Biochemist: Which surface of the target, a head-tail adaptor protein from Oscillospiraceae, does this 94-residue minibinder cover?

The target sequence is MLTNADCTIYHKVYDRATHLDRWERTQYRGVNWYAKQAATVGESGLMAADTLTVRIPASESDTIPAAVGDIIVRGLFDTDITQPKELDQHEHYTITAVRDNRRGSLFMQHWRIEGK

The binder starts as QEEEEEEEEEELREILFSLLDVAKKSKGDAMKEAKRLFRAYRRFEAEVAEAGGEEEERRSEQLYQIIQHQLLDFYDALEEALEEEEEEEEEEEQ

A model of the two together, with the target as the first chain:
């Protein structure tokens, strides 16, 4: 599969010890990253409608630590966060779908992540 | 540098052949659309080979990413449709 970027996923988990959410960070080297800029008309004028599709080549793992509501960032980040606002200075999206596209040929097997 | 470009071109061709293989297993309309995308890609490839200059290289890279995304989108849709057909056939046999 052709790759053009790296990415980092911040997966939200509930920490029972603290009764707070925390973010688990996972890096992926070599992904297909396609971001489309768009605009729509809302009640107060033009609004951004950017969308993201990321394809992560399949591994031997049956799962990916990503879910709807998680955050995906372009690039390899090694810093933990406590709030999503800490990522405002970096290209990032909220994950809206995670799809298992591992049925094709080995070359084509991937996880498909969509974001906004 | 030339080796990286040849690798990218070969990988894109492999995506295209994977799409054609999946389209052959699908209904006839899918194969017609896959062939249309194949021909569009071949025209784009010829135009890039003719281009020169730094700005043309940047625009060619942008168009390349768009074409790759369209091929991968169509491939994913066909695979999902074939998966649904196989699951329906298995349920009916029981």
């Amino acid at each position: 599969m052709l790759t053009n970027a790296d990415c980092t996923i911040y997966h939200k988990v509930y920490d029972r010890a603290t009764h707070l959410d925390r973010w688990e960070r996972t890096q992926y080297r070599g992904v297909n990253w396609y971001a489309k800029q768009a605009a729509t008309v809302g009640e107060s004028g033009l609004m951004a409608a950017d969308t993201l599709t990321v394809r992560i080549p399949a591994s031997e793992s049956d799962t990916i630590p990503a879910a709807v509501g998680d955050i995906i960032v372009r690039g390899l980040f090694d810093t933990d966060i406590t709030q999503p606002k800490e990522l405002d200075q970096h290209e990032h999206y909220t994950i809206t779908a995670v799809r298992d596209n591992r049925r094709g040929s080995l070359f084509m097997q991937h996880w498909r992540i969509e974001g906004k | 540098q030339e080796e990286e470009e040849e690798e990218e071109e070969e990988e894109l061709r492999e995506i295209l052949f994977s799409l054609l293989d999946v389209a052959k297993k699908s209904k006839g309309d899918a194969m017609k659309e896959a062939k249309r995308l194949f021909r569009a890609y071949r025209r784009f490839e010829a135009e890039v080979a003719e281009a020169g200059g730094e700005e043309e290289e940047r625009r060619s890279e942008q168009l390349y990413q768009i074409i790759q995304h369209q091929l991968l989108d169509f491939y994913d849709a066909l695979e999902e449709a074939l998966e649904e057909e196989e699951e329906e056939e298995e349920e009916e046999e029981q």

Structural biologist: It covers a patch of strands and neighbouring loops. The binder's first helix lies against the target's hydrophobic Leu2, Phe107 and Met108. Its third helix crosses the target's Tyr34 and reaches a basic region formed by Arg55, Arg103 and Arg112. All the structures are computed, and each change in binding reflects a model's assessment of the interface, with nothing measured.

Biochemist: What does the swap Val22His do in the binder's first helix?

Structural biologist: Val22 has no lasting contact with the target. The swap is predicted to be deleterious, so the parent sequence stays. The model cannot place this variant on the target with confidence. A larger, more polar side chain may disturb the binder's own packing, though no contact shows this.

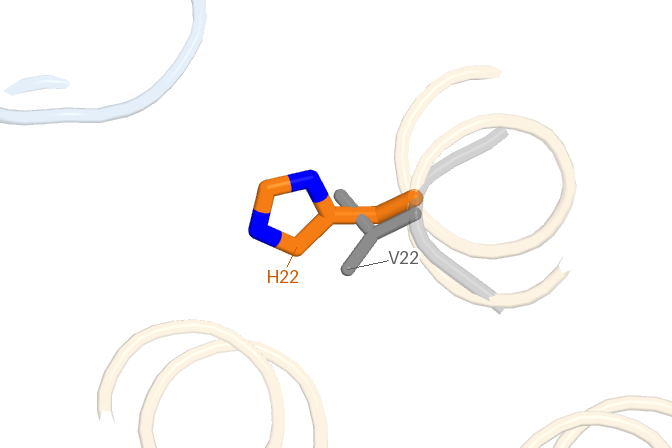
Val22His has no target residue near enough to draw; in these close-ups the old side chain is gray, the new one orange and target residues blue. Throughout, dashed lines are the polar contacts of just the one model drawn; only those that persist from model to model count as bonds in the text.

Biochemist: What about Ile66Phe/Glu79Tyr, both in the third helix?

Structural biologist: Ile66 only grazes the target's Tyr34, and Glu79 only grazes its Arg103 and Gly104. Together the swaps are predicted to be beneficial, and both enter the parent sequence. Phe66 now rests against Tyr34, and Tyr79 against Arg103 and Gly104. The binder's Asp76 gains a backbone hydrogen bond to Arg103, while its Glu83 stops packing against that arginine but keeps the salt bridge. Broad aromatic rings probably cover surface that the old side chains left open, but neither swap can take the credit alone.

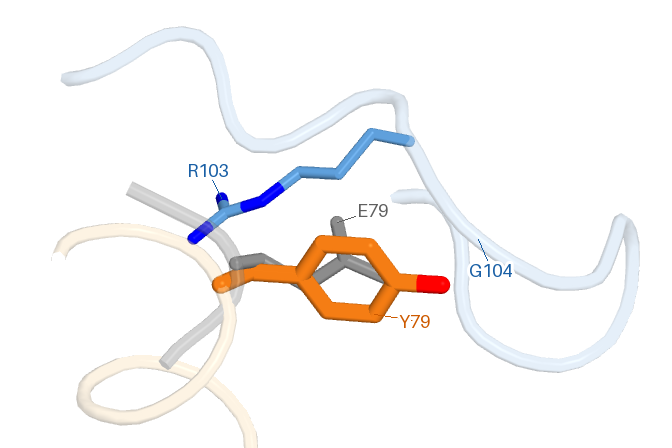
Glu79Tyr is shown with the target's Arg103 and Gly104.

Biochemist: How does the charge reversal Glu11Lys fare?

Structural biologist: Glu11, in the first helix, lies against the target's Leu2 and Phe107. The prediction is that this swap is beneficial, and it is carried forward. Lys11 touches Phe107 here, although in later models it leans on Leu2 instead. Its long hydrocarbon stem may suit this greasy patch, and its charge may ease repulsion within a glutamate-rich helix.

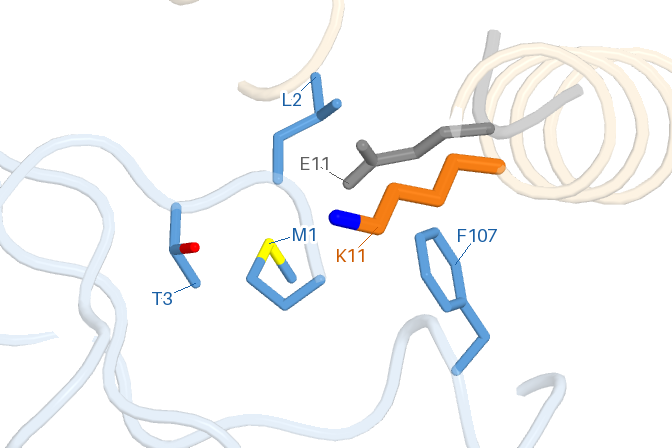
Glu11Lys appears beside the target's Met1, Leu2, Thr3 and Phe107.

Biochemist: And shortening a side chain with Gln68Asn?

Structural biologist: Gln68, in the third helix, touches the target's Leu2 and hydrogen bonds to its Asn32. Shortening it is predicted to be deleterious, and glutamine stays. Asn68 keeps the hydrogen bond but trades Leu2 for Tyr34. The binder's Glu14 and Tyr64 find new partners, while its Ser18 loses the target's Ser105, Tyr41 loses Leu2 and Phe66 loses Tyr34. Glutamine's extra methylene seems to let it reach Leu2 and Asn32 together.

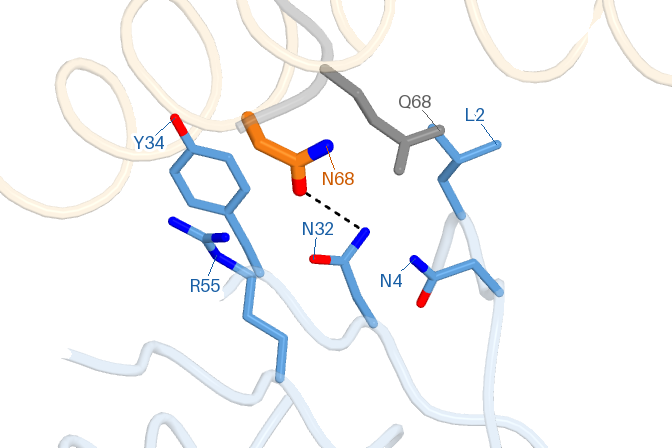
Gln68Asn is drawn among the target's Leu2, Asn4, Asn32, Tyr34 and Arg55.

Biochemist: What happens with Leu72Phe, a turn further along?

Structural biologist: Leu72 nestles among the target's Met1, Leu2 and Arg55. This swap is predicted to be strongly deleterious and is dropped. No reliable binding arrangement emerges, so there are no new contacts to describe. The rigid ring may be too bulky for the space that leucine fills.

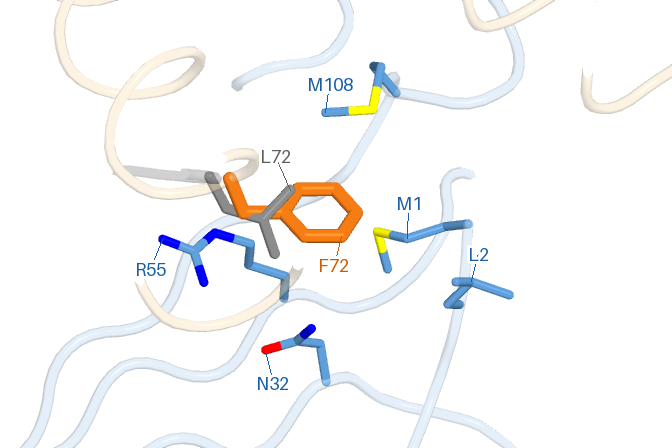
Leu72Phe is shown with the target's Met1, Leu2, Asn32, Arg55 and Met108.

Biochemist: What does Ala81Leu bring?

Structural biologist: Ala81 sits in the third helix without engaging the target. The model predicts a strongly deleterious effect, so alanine remains. Leu81 does not engage it either. The binder's Lys11 picks up the target's Leu2 and Ile15 picks up Met108, but Ser18 lets go of Ser105, Tyr41 of Leu2 and Leu72 of Met1. Perhaps the added bulk shifts the binder's helices against one another.

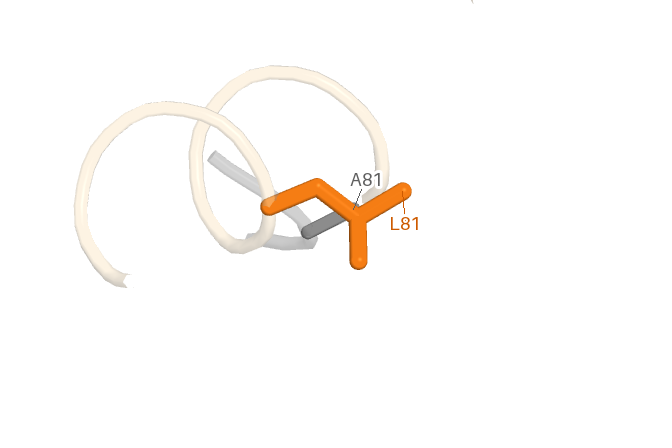
Ala81Leu is shown with no target residue close enough to draw.

Biochemist: Back at position 72, how about Leu72Asn?

Structural biologist: The parent's leucine still sits against the target's Met1, Leu2 and Arg55. Asparagine is predicted to be strongly deleterious, and leucine is kept. Again the model finds no placement it trusts. With a larger aromatic residue and a small polar one both faring badly, I infer that this site needs leucine's shape as well as its hydrophobicity.

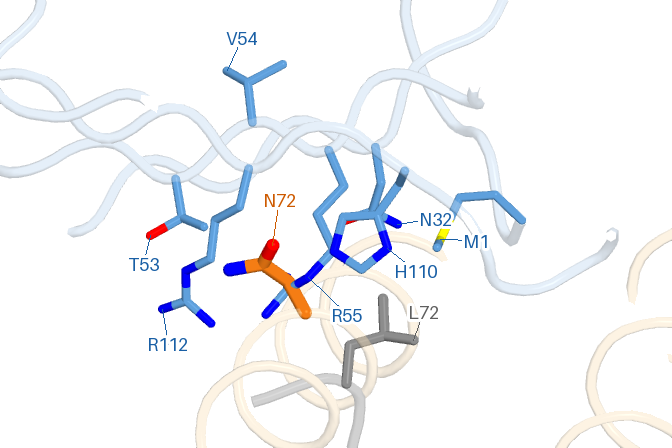
Leu72Asn, laid onto the parent's pose, is shown near target residues including Met1, Asn32, Thr53, Arg55 and Arg112.

Biochemist: What comes of Phe66Leu/Glu83Gln?

Structural biologist: Phe66 rests against the target's Tyr34, and Glu83 forms a salt bridge with its Arg103. The pair is predicted to be deleterious, and neither swap is retained. Leu66 still meets Tyr34, but uncharged Gln83 merely brushes Arg103, and the binder's Leu72 loses the target's Leu2. The missing salt bridge is a plausible cause, though the loss of the aromatic ring could matter too.

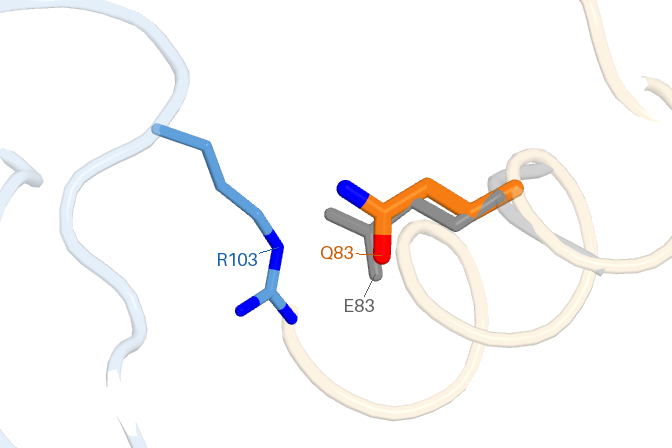
Glu83Gln is shown beside the target's Arg103.

Biochemist: And Leu12Phe, in the first helix?

Structural biologist: Leu12 touched the target's Leu2 in the starting design, but has no persistent partner on the target in the current parent sequence. Phenylalanine here is predicted to be beneficial, and this variant becomes the parent. Phe12 also makes no regular contact with the target, so the interface offers no explanation. It might improve packing within the binder.

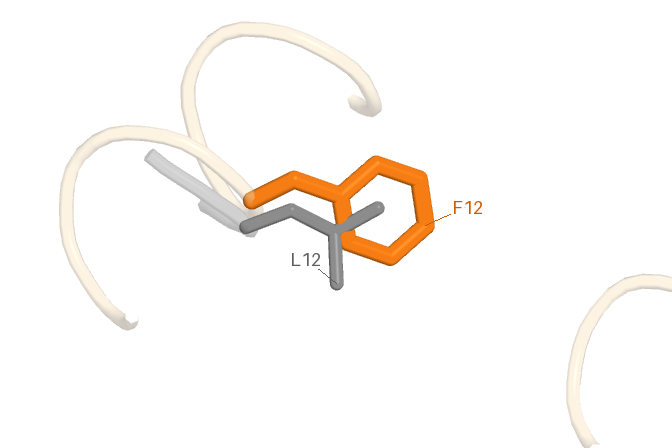
Leu12Phe is drawn without target residues, as none lies close enough.

Biochemist: What about Gln65Phe/Glu83Lys?

Structural biologist: In the third helix, Gln65 skims the target's Asn4 and Tyr34, while Glu83 pairs with its Arg103. A strongly deleterious effect is predicted, leaving the parent unchanged. Phe65 gets no better hold than glutamine, and Lys83 leaves Arg103. The binder's Phe12 gains the target's Leu2 and Ile15 gains Met108, but Ser18, Tyr41 and Phe66 lose their partners. Lysine would be expected to repel arginine. Both variants that remove the acid at 83 do worse, although each carries another swap that could be responsible.

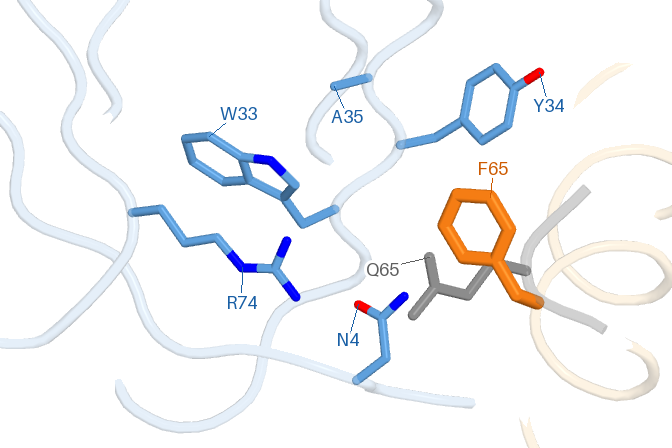
Gln65Phe appears with target residues including Asn4, Trp33, Tyr34 and Ala35.

Biochemist: What does trimming a side chain with Leu71Ala do?

Structural biologist: Leu71 adjoins Leu72 in the third helix but does not itself hold the target. Trimming it is predicted to be strongly deleterious, so it is left intact. Ala71 has no target partner either. Glu83 settles against the target's Arg103, but the binder's Ser18, Tyr41 and Phe66 come away from Ser105, Leu2 and Tyr34 respectively. Leu71 may brace the helices that present those residues.

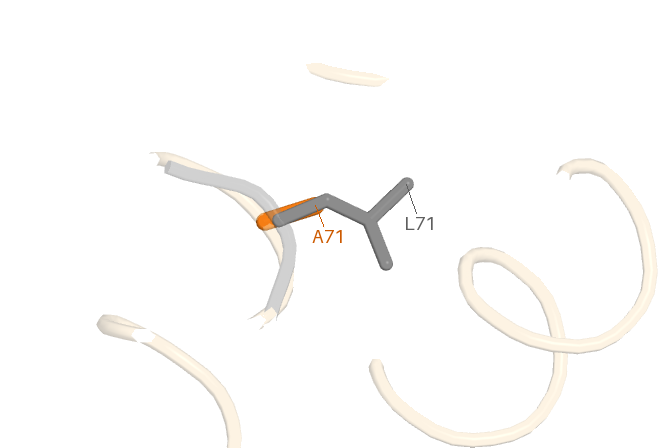
Leu71Ala is shown with no target residue within drawing range.

Biochemist: How does Lys11Val compare with the parent sequence?

Structural biologist: Lys11 now leans on the target's Leu2. Valine is predicted to be strongly deleterious, and lysine stays. Val11 also touches Leu2, so the contacts do not account for the drop. Valine is short, branched near the backbone and less comfortable in a helix. Since lysine also outperforms glutamate, length and positive charge may both count here.

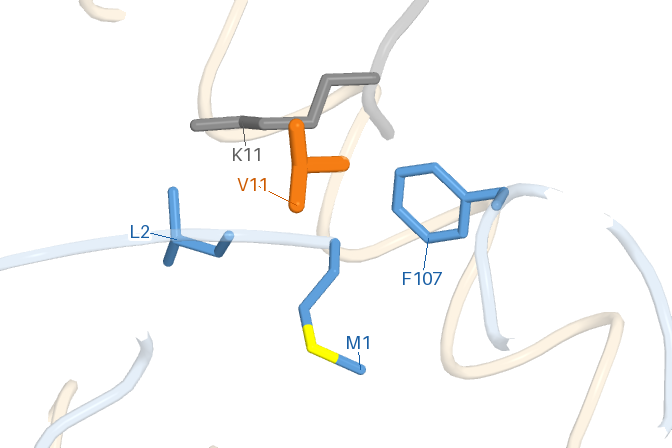
Lys11Val is shown with the target's Met1, Leu2 and Phe107.

Biochemist: What does Gln68Asn do now that the parent carries Phe12?

Structural biologist: In this parent, Gln68 touches the target's Leu2 and hydrogen bonds to both Asn4 and Asn32. This time the swap is predicted to be strongly deleterious, and it is again set aside. Asn68 makes only glancing contact with Leu2 and Asn32. Glu83 packs against the target's Arg103, but the binder's Tyr41 and Leu72 lose Leu2, and Phe66 loses Tyr34. In both backgrounds, asparagine appears too short to do glutamine's job.

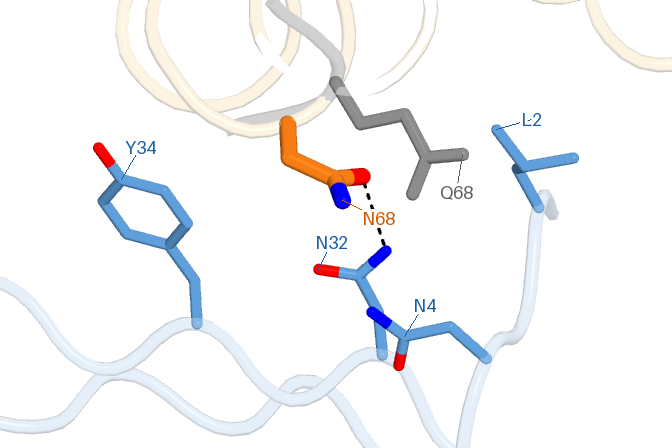
Gln68Asn is drawn with the target's Leu2, Asn4, Asn32 and Tyr34.

Biochemist: And Leu82Gln, further along the third helix?

Structural biologist: Leu82 makes no sustained contact with the target. The predicted effect is strongly deleterious, so the parent keeps leucine. Gln82 stays clear of the target too. Its neighbour Glu83 nestles against the target's Arg103, while Ser18, Tyr41 and Gln68 lose their links to Ser105, Leu2 and Asn4 respectively. A polar side chain may loosen hydrophobic packing inside the binder.

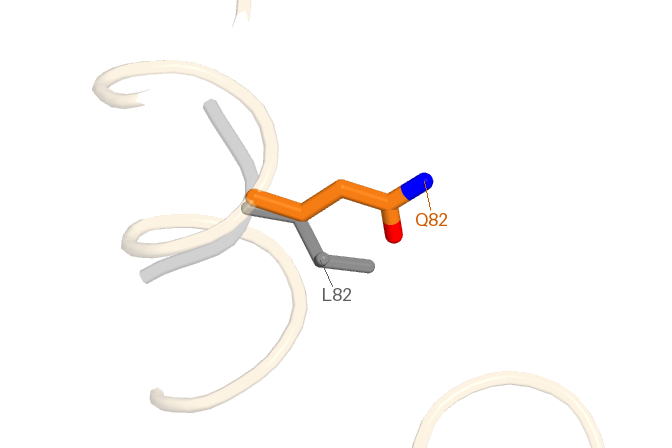
Leu82Gln is shown without target residues, none being near enough.

Biochemist: What about Phe38Ser, in the binder's second helix?

Structural biologist: Phe38 has no regular partner on the target. Replacing it is predicted to be strongly deleterious, and the swap is not kept. Ser38 finds no partner, and the interface gains and loses the same contacts as with Leu82Gln. Removing a large ring could leave a cavity between the binder's helices.

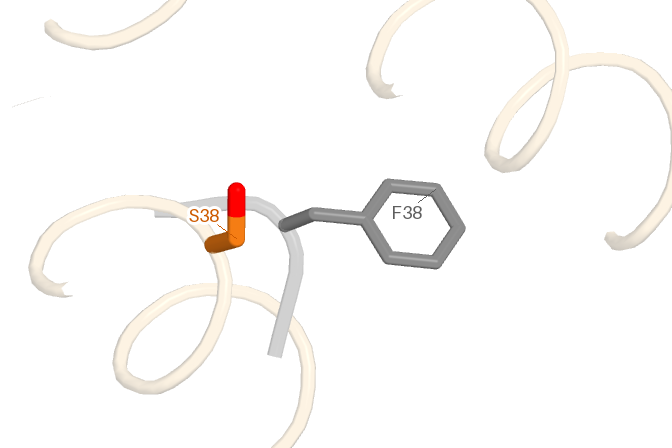
Phe38Ser is shown with no target residue close enough to include.

Biochemist: What is the effect of Tyr75Gln?

Structural biologist: Tyr75, in the third helix, lies against the target's Met108. The model predicts this swap to be strongly deleterious, and tyrosine is retained. The variant's position on the target becomes uncertain. Aromatic rings pair well with methionine, and glutamine probably cannot supply the same broad, nonpolar face.

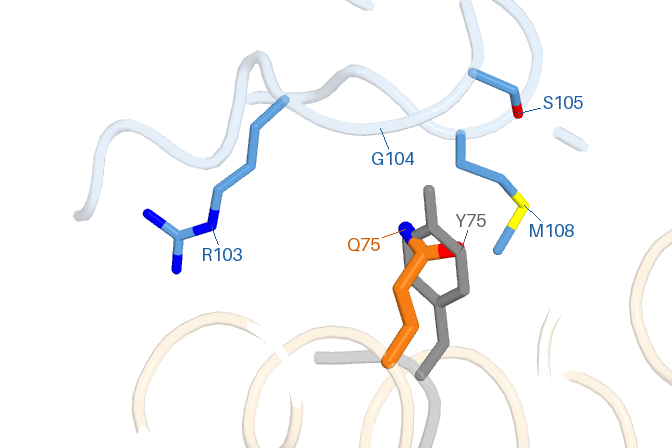
Tyr75Gln appears with the target's Arg103, Gly104, Ser105 and Met108.

Biochemist: Which design comes out best overall?

Structural biologist: It is the one carrying Glu11Lys/Leu12Phe/Ile66Phe/Glu79Tyr. Together these swaps are predicted to be strongly beneficial relative to the start, and the interface is modelled with confidence.

Its sequence is QEEEEEEEEEKFREILFSLLDVAKKSKGDAMKEAKRLFRAYRRFEAEVAEAGGEEEERRSEQLYQFIQHQLLDFYDALYEALEEEEEEEEEEEQ

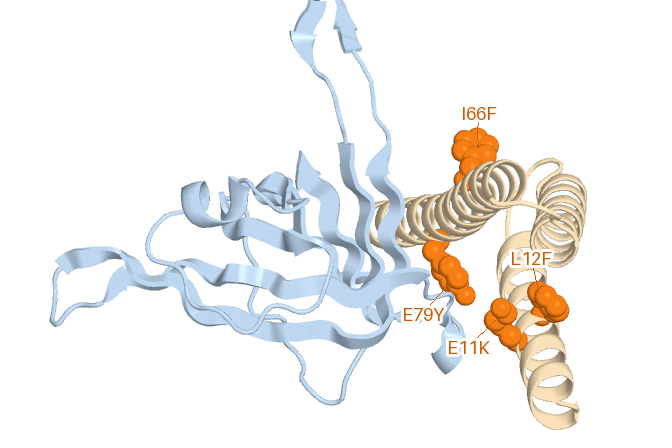
The whole final complex has the target in pale blue and the binder in pale orange, with side chains that differ from the start as orange spheres.

Biochemist: So what does this target want from a binder?

Structural biologist: The predictions favor hydrophobic cover for the target's Leu2, Phe107 and Met108, supplied by binder residues including Lys11, Ile15, Tyr41, Leu72 and Tyr75. They prefer leucine at 72, tyrosine at 75, lysine at 11, and glutamine at 68 to reach the target's Asn4 and Asn32. Aromatics at 66 and 79, facing the target's Tyr34 and its Arg103 and Gly104, are favored as a pair.

The modelled binder meets the target's arginines with acids: Asp73 and Asp76 pair with Arg55 and Arg112, and Glu83 with Arg103. Its His69 covers the target's Tyr34 and Thr53, and its Ser18 hydrogen bonds to Ser105. Of these, only Glu83 is varied, and never alone.

Away from the interface, the predictions favor Phe12 and keeping Val22, Phe38, Leu71, Ala81 and Leu82, probably to support the fold. They argue against shortening 11 or 68, putting a ring or a polar group at 72, removing the ring at 75 and, more tentatively, giving up the negative charge at 83.